Client: The target is chorismate mutase from Clostridia.

Target sequence: MRGIRGAISVEKNTRTAILENTSLLLKEMIANNKLSENDIISIFFTATDDLDEVYPAVAARQLGFADIPLLCYQEMKVKDSLEKCIRVLMFVDFDCALQEVKHVYLKKAKKLRPDLLNQENRLDKER

Starting nanobody, numbered sequentially: EVQLVESGGGVVQPGGSLRLSCVASRIDIKYTSMAWYRQTPGNQRDWLATIFRSGFSVYADSVKGRFTVSRDNAKNTVYLQMNSLRPEDTALYYCRDDSRSYWGQGTLVTVSS

Co-folded model of the target and the binder:
Amino acid sequence: MRGIRGAISVEKNTRTAILENTSLLLKEMIANNKLSENDIISIFFTATDDLDEVYPAVAARQLGFADIPLLCYQEMKVKDSLEKCIRVLMFVDFDCALQEVKHVYLKKAKKLRPDLLNQENRLDKER
Amino acid sequence: EVQLVESGGGVVQPGGSLRLSCVASRIDIKYTSMAWYRQTPGNQRDWLATIFRSGFSVYADSVKGRFTVSRDNAKNTVYLQMNSLRPEDTALYYCRDDSRSYWGQGTLVTVSS
């Protein structure tokens, strides 16, 4: 069993923006890891407190993952942390003994993985 | 005992289109995700696309925008619509069910000028 991490920023606190960005993030996590539906055990979401118009898990249900355990949390407040951020922790069970898990960071959330950014020297904890 | 039969392959010119079919038996595809792969000689099978029970689908970057996966649960069949074909798309094409226990025979696609 492995964990796949993802994050994306959201421009506006609206139902539409939260759902569209969450759907985009989930799609990229699934595609980059070549997941089938039975590979996904559970999906956990966090949202910063400035994103409160809808649960991000609604996007997963709209994609048809109603049989997968979904849970949403409010992200812990940390001084100077990224605003309007949705994070995903996806637990999967697939044959990955020789395959690296591919974590996904989109839009402004790319700052959470400075080792993946061209031309930038930011560390995740500095965001 | 699950059997997957791919068909619809053939020879096509660059820029052409083909629709592949995968007919399943002894498994009901409405309860599983289905995927397409392709293989060139001397290489491992490459994942192309997965379609989920809901009809939601994801694609490899190499085929995104050109290939479309779809399903017909009543016919127990999955399709791969391939547009804007390139010589690099020449391969043996396979479908696969969610359990990953079963491969079909494959259908050959040749894109040649």

Consultant: The structures are all modelled, so every effect on binding is a prediction rather than a measurement.

Client: What do Val58→Ile and Tyr59→Trp do in the binder's CDR2?

Consultant: This mutant scores below the starting design. Ile58 keeps valine's contacts with target Ile30 and Ala31, while Trp59 loses a faint touch on Ala31. Elsewhere, binder Ser33 and Arg53 lose hydrogen bonds to target Glu37, so the added bulk may disturb the fit.

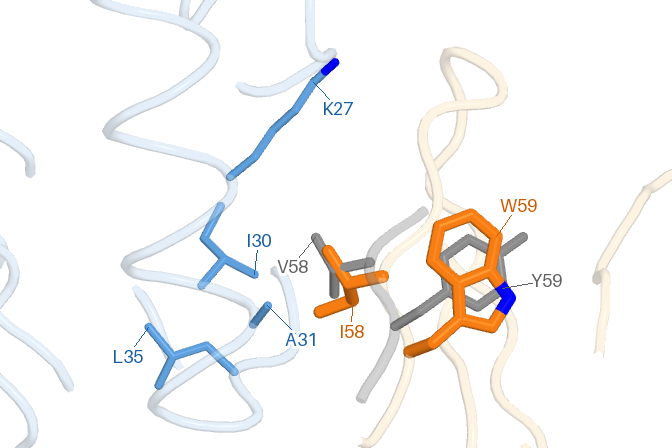
Val58→Ile and Tyr59→Trp, with old side chains gray, new ones orange, and target Lys27, Ile30, Ala31 and Leu35 blue. Only one of the repeated predictions is pictured each time, with dashes for its possible hydrogen bonds; the text follows the consensus of the predictions, so the two can differ.

Client: And Asp28→Ile in CDR1 with Tyr59→Phe?

Consultant: Predicted affinity increases, making this the best design so far. Binder position 28 has no lasting contact before or after, and position 59 still only grazes target Ala31. Binder Thr50 gains a hydrogen bond to the target's Leu35 backbone, but the edited residues' own contacts don't explain the improvement.

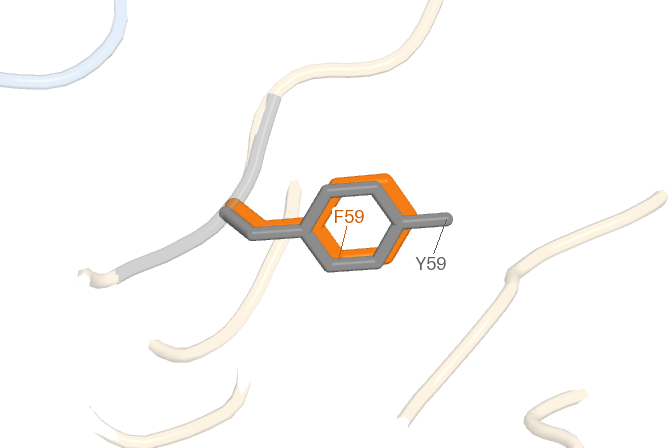
Tyr59→Phe, with no target residue near enough to draw.

Client: Building on that, what about Lys30→Arg in CDR1, with Thr50→Val and Phe52→Trp in CDR2?

Consultant: They are predicted to stabilize the complex, and all three carry forward. Trp52 keeps phenylalanine's contacts with target Ile30, Ser36, Glu37, Ile40 and Phe65, and also reaches Ile68. Val50 cannot make threonine's hydrogen bond to the target's Leu35 backbone, but Trp52, with its ring NH, now supplies one. Binder Arg30, like lysine, makes no steady contact. Tryptophan is the likeliest contributor, though its effect isn't isolated.

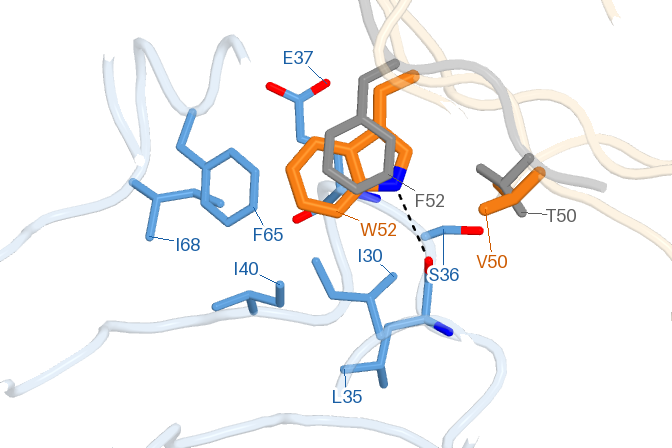
Phe52→Trp and Thr50→Val among target Ile30, Leu35, Ile40, Phe65 and Ile68.

Client: How do Phe56→Ile and Phe59→Leu fare in CDR2?

Consultant: The mutant is a far poorer predicted binder than the best design so far. Phe56 lies against target Lys27, Ile30, Leu63 and Phe65, whereas isoleucine reaches only Leu63, suggesting that this patch needs a broad side chain. Binder Trp52 and Ser54 also lose their hydrogen bonds to the target backbone. Position 59 stays marginal.

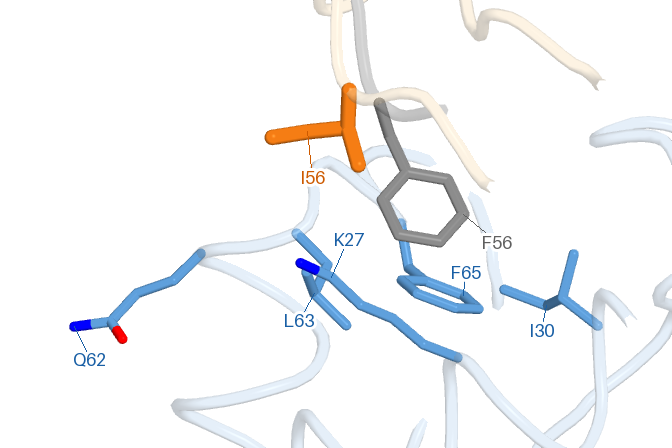
Phe56→Ile beside target Lys27, Ile30, Leu63 and Phe65.

Client: What about Tyr31→Phe in CDR1 with Val58→Ile?

Consultant: The calculation disfavors them. Phe31 loses tyrosine's light touch on target Asn38. Ile58 still meets target Lys27 and Ala31 but loses Ile30, so the larger side chain seems to sit no better against this helix.

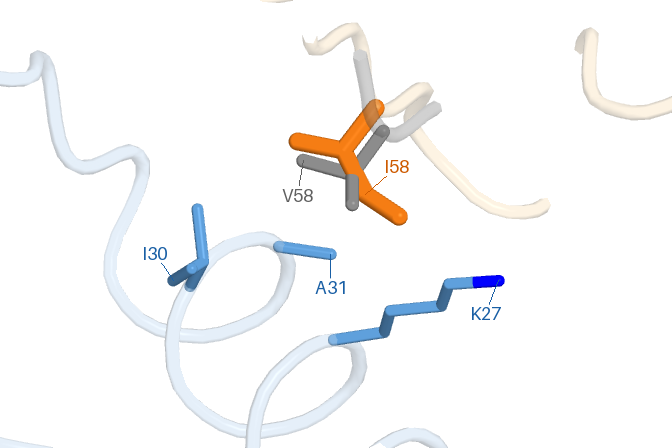
Val58→Ile with target Lys27, Ile30 and Ala31.

Client: And Arg53→Lys in CDR2 with Arg100→Asp in CDR3?

Consultant: Predicted affinity decreases sharply. Lys53 keeps the salt bridge to target Asp67 but loses both the bridge and the backbone hydrogen bond to Glu37. Asp100 gives up arginine's hydrogen bond to target Ser36 and salt bridge to Asp39. This acidic stretch probably suits a negative side chain poorly.

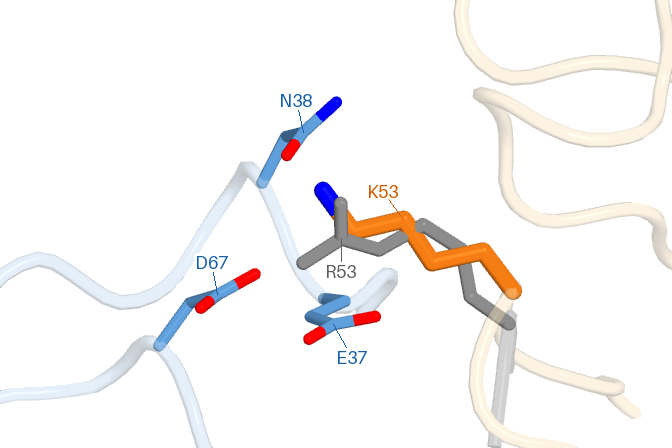
Arg53→Lys with target Glu37, Asn38 and Asp67.

Client: What happens with Ser33→Ala in CDR1 and Ser54→Asp in CDR2?

Consultant: They are strongly disfavored by the calculation. The serines hydrogen-bond to the target backbone, Ser33 at Glu37 and Ser54 at Gly64. The mutant cannot be placed reliably, so its contacts are unknown. Removing a hydroxyl or adding a negative charge could each be responsible.

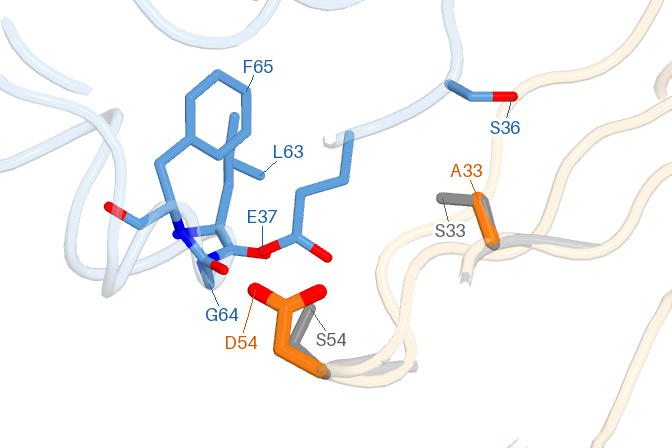
Ser54→Asp and Ser33→Ala laid onto the earlier design's pose, with target Ser36, Glu37, Leu63 and Gly64.

Client: How about Thr50 again, through Val50→Thr, with Phe56→Leu and Arg100→Glu?

Consultant: That scores far below the best design so far. Leu56 holds target Leu63 and Phe65 but lets go of Lys27 and Ile30. Glu100 reverses the charge and loses target Ser36 and Asp39. Thr50 merely brushes target Leu35, without recovering its earlier hydrogen bond.

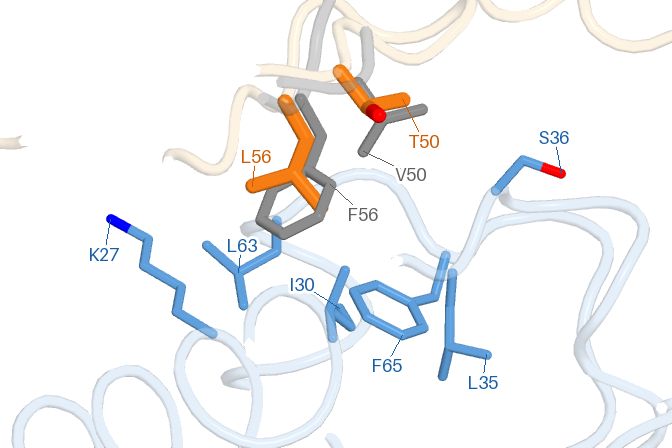
Phe56→Leu and Val50→Thr with target Lys27, Ile30, Leu35, Leu63 and Phe65.

Client: What do Asp98→Glu and Arg100→Leu do in CDR3?

Consultant: They are predicted to destabilize the complex greatly. Asp98 hydrogen-bonds to target Ser36 and Asn38, while the longer glutamate only rests against Ser36, so reach may matter as well as charge. Leu100 cannot form the salt bridge to target Asp39 and finds no other steady partner.

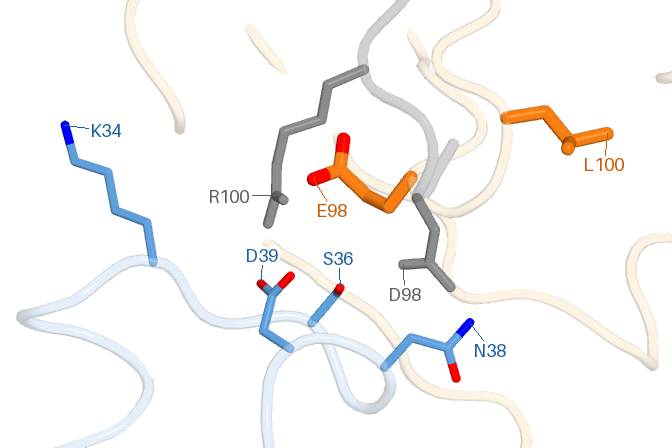
Asp98→Glu and Arg100→Leu near target Ser36, Asn38 and Asp39.

Client: And Val58→Leu with Asp98→Phe?

Consultant: This is a much poorer predicted binder. Leu58 meets the same residues as valine, but Phe98 trades hydrogen bonds for simple packing against target Asn38. Binder Trp52 also loses its hydrogen bond, and framework Lys64 its salt bridge to target Glu28. These polar losses plausibly account for the drop.

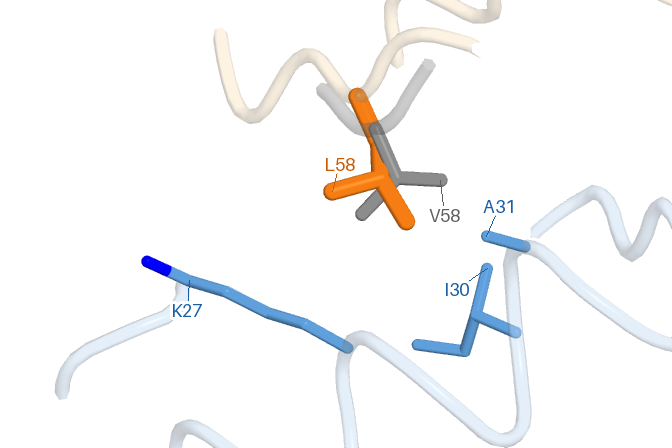
Val58→Leu beside target Lys27, Ile30 and Ala31.

Client: What comes of Trp52→Glu, Phe59→Ile and Arg100→Asn?

Consultant: Predicted affinity decreases steeply. No dependable binding arrangement emerges, so the new contacts can't be read. Glutamate would put a charge where tryptophan meets the target's hydrophobic Ile30, Ile40, Phe65 and Ile68, which is probably costly, and Asn100 lacks the charge to pair with target Asp39.

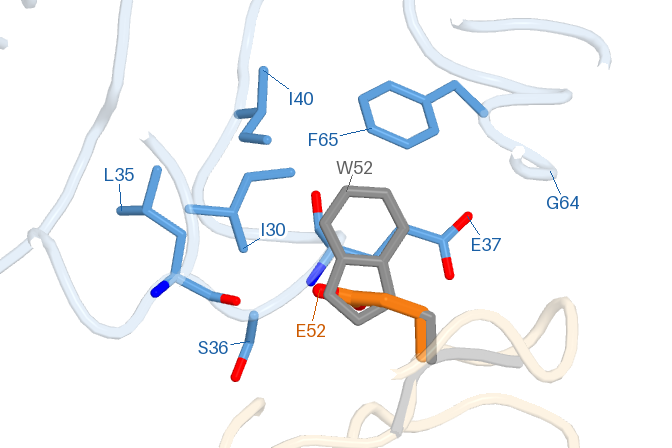
Trp52→Glu laid onto the earlier design's pose, with target Ile30, Leu35, Glu37, Ile40 and Phe65.

Client: Suppose Val50→Thr and Phe56→Leu come with Asp98→Thr?

Consultant: The calculation strongly disfavors that combination. Of phenylalanine's target partners, Leu56 here retains only Lys27. Thr98 hydrogen-bonds to target Ser36 but no longer to Asn38, and Thr50 just skims target Leu35. Leucine again covers less than the ring, though the edits' effects can't be separated.

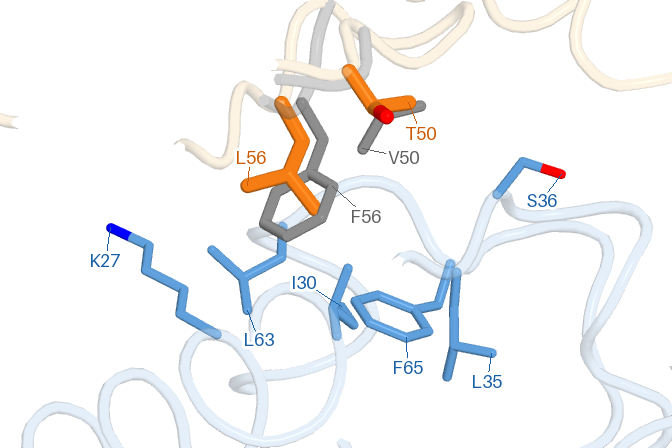
Phe56→Leu and Val50→Thr near target Lys27, Ile30, Leu35, Leu63 and Phe65.

Client: What about Ser54→Gly, Phe56→Leu and Phe59→Met?

Consultant: The mutant scores far below the best design so far. Gly54 loses target Gly64, Leu56 loses target Lys27 and Ile30, and Met59 remains peripheral. Binder Trp52's hydrogen bond disappears too, suggesting that CDR2 sits less snugly.

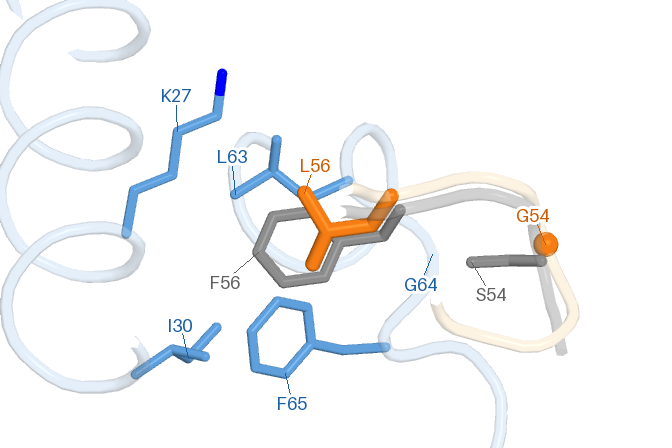
Phe56→Leu and Ser54→Gly with target Lys27, Ile30, Leu63, Gly64 and Phe65.

Client: And Trp52→Tyr, Phe59→Trp and Arg100→Asn?

Consultant: Together they are predicted to destabilize the complex severely. The binder shifts, and Tyr52 keeps only Phe65 of tryptophan's target contacts. Asn100 exchanges the bonds to target Ser36 and Asp39 for a glancing touch on Asn38, while Trp59 stays at the margin. An aromatic ring at 52 apparently isn't enough to hold this mutant in place.

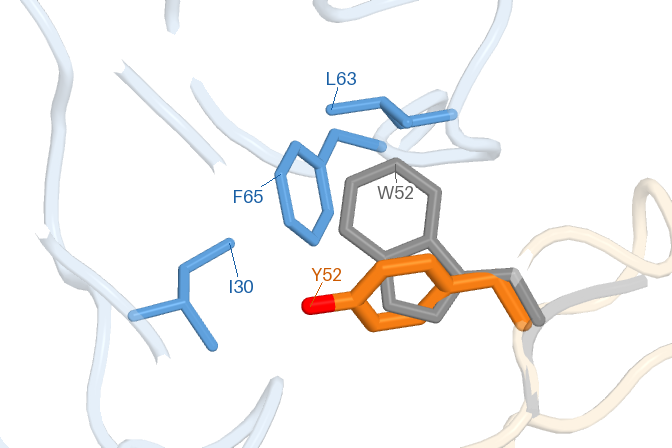
Trp52→Tyr, with the old binder laid onto the new pose, beside target Ile30, Leu63 and Phe65.

Client: How do Ser33→Gly, Asp98→Glu and Arg100→Ala compare?

Consultant: They make a far poorer predicted binder. Gly33 loses target Ser36 and Glu37, Ala100 loses target Ser36 and Asp39, and Glu98 again packs without aspartate's hydrogen bonds. Much of the polar network around that stretch is gone, which likely explains the result.

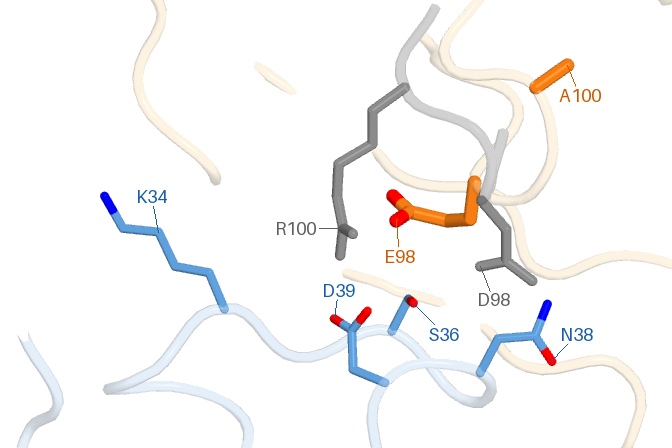
Asp98→Glu and Arg100→Ala with target Ser36, Asn38 and Asp39.

Client: What do Tyr31→Leu and Arg100→Tyr give?

Consultant: A large decrease in predicted affinity. Neither new side chain stays in contact with the target. Tyrosine, despite its hydroxyl, replaces neither arginine's hydrogen bond nor its salt bridge, and binder Asp98 also loses its bond to target Ser36.

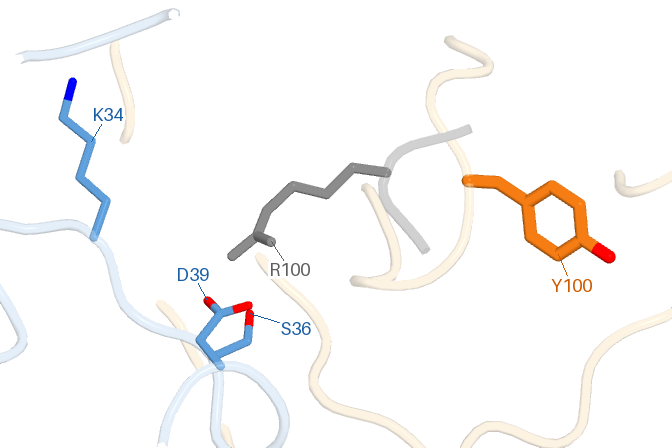
Arg100→Tyr beside target Lys34, Ser36 and Asp39.

Client: And Ser33→Gln with Asp98→Lys?

Consultant: The pair is heavily disfavored by the calculation. Gln33 leans on target Ser36 and Asn38 but loses the hydrogen bond to Glu37's backbone. Lys98 gives up aspartate's hydrogen bonds and pairs with target Asp39, while binder Arg100 loses both its partners. The new salt bridge seems merely to displace an existing one.

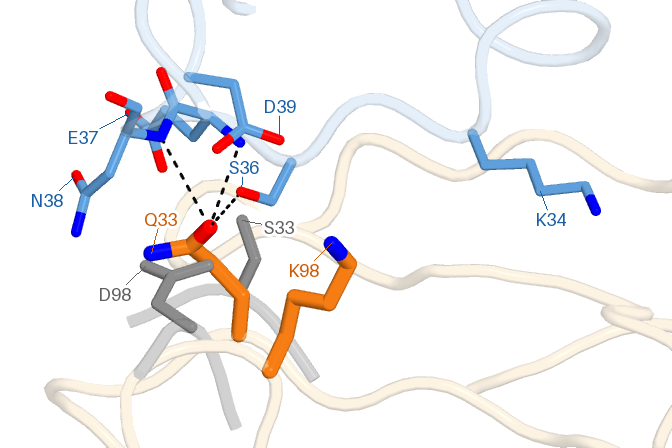
Ser33→Gln and Asp98→Lys with target Ser36, Glu37, Asn38 and Asp39.

Client: What about Asp98→Ala with Arg100→Lys?

Consultant: This mutant scores below the best design so far. Ala98 loses its hydrogen bonds, and Lys100 loses target Ser36 but preserves the salt bridge to Asp39. The drop is smaller than in the other mutants replacing Arg100, which suggests that positive charge helps there, although the accompanying edits differ.

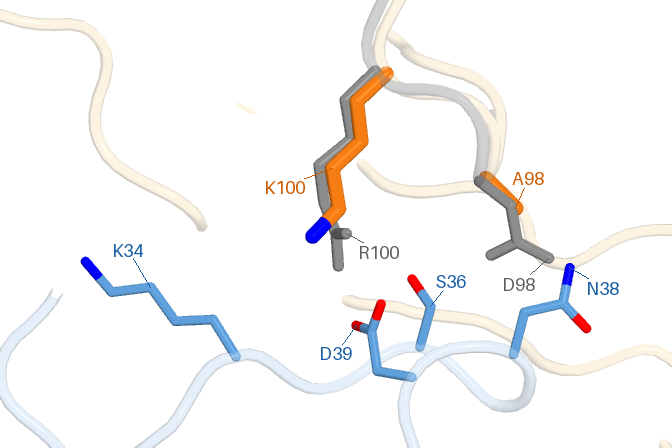
Arg100→Lys and Asp98→Ala near target Ser36, Asn38 and Asp39.

Client: How does Thr32→Arg in CDR1 fare with Ser54→Ala?

Consultant: It is a better predicted binder, and both edits are kept. The contacts don't explain why. Position 32 has no steady partner either way, Ala54 loses serine's hold on target Gly64, and binder Asp98 loses its hydrogen bond to target Ser36. Those bonds appear dispensable here.

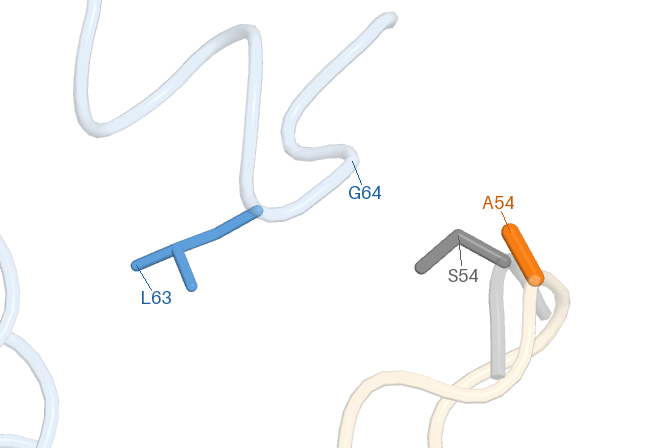
Ser54→Ala with target Leu63 and Gly64.

Client: Which design is best overall?

Consultant: That mutant, which scores far above the start and has a confidently predicted interface. It carries Asp28→Ile, Lys30→Arg, Thr32→Arg, Thr50→Val, Phe52→Trp, Ser54→Ala and Tyr59→Phe.

Final sequence: EVQLVESGGGVVQPGGSLRLSCVASRIIIRYRSMAWYRQTPGNQRDWLAVIWRAGFSVFADSVKGRFTVSRDNAKNTVYLQMNSLRPEDTALYYCRDDSRSYWGQGTLVTVSS

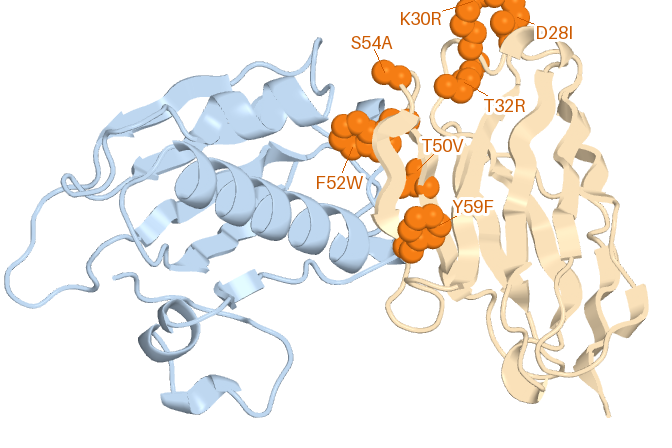
The whole final complex, with the target pale blue, the binder pale orange and side chains that differ from the start as orange spheres.

Client: So what does this target want from a binder?

Consultant: The predictions favor broad aromatic side chains in CDR2 against the target's hydrophobic patch around Ile30 and Phe65: tryptophan at 52, which also bonds to the backbone, and phenylalanine at 56. Beside them, the binder's compact Val58 and framework Trp47 cover target Ala31.

They also favor positive charges facing the target's acids: binder Arg53 with Glu37 and Asp67, binder Arg100 with Asp39, and binder Lys64 with Glu28. Short polar side chains, Ser33 and Asp98, supply hydrogen bonds to the target's Glu37 backbone and Asn38 respectively.

Because every mutant combines edits, advice on single positions is an inference. With that limit, the predictions favor avoiding smaller residues at binder positions 52 and 56, extra bulk at 58, replacements for Ser33 or Asp98, and neutral or acidic side chains at 100.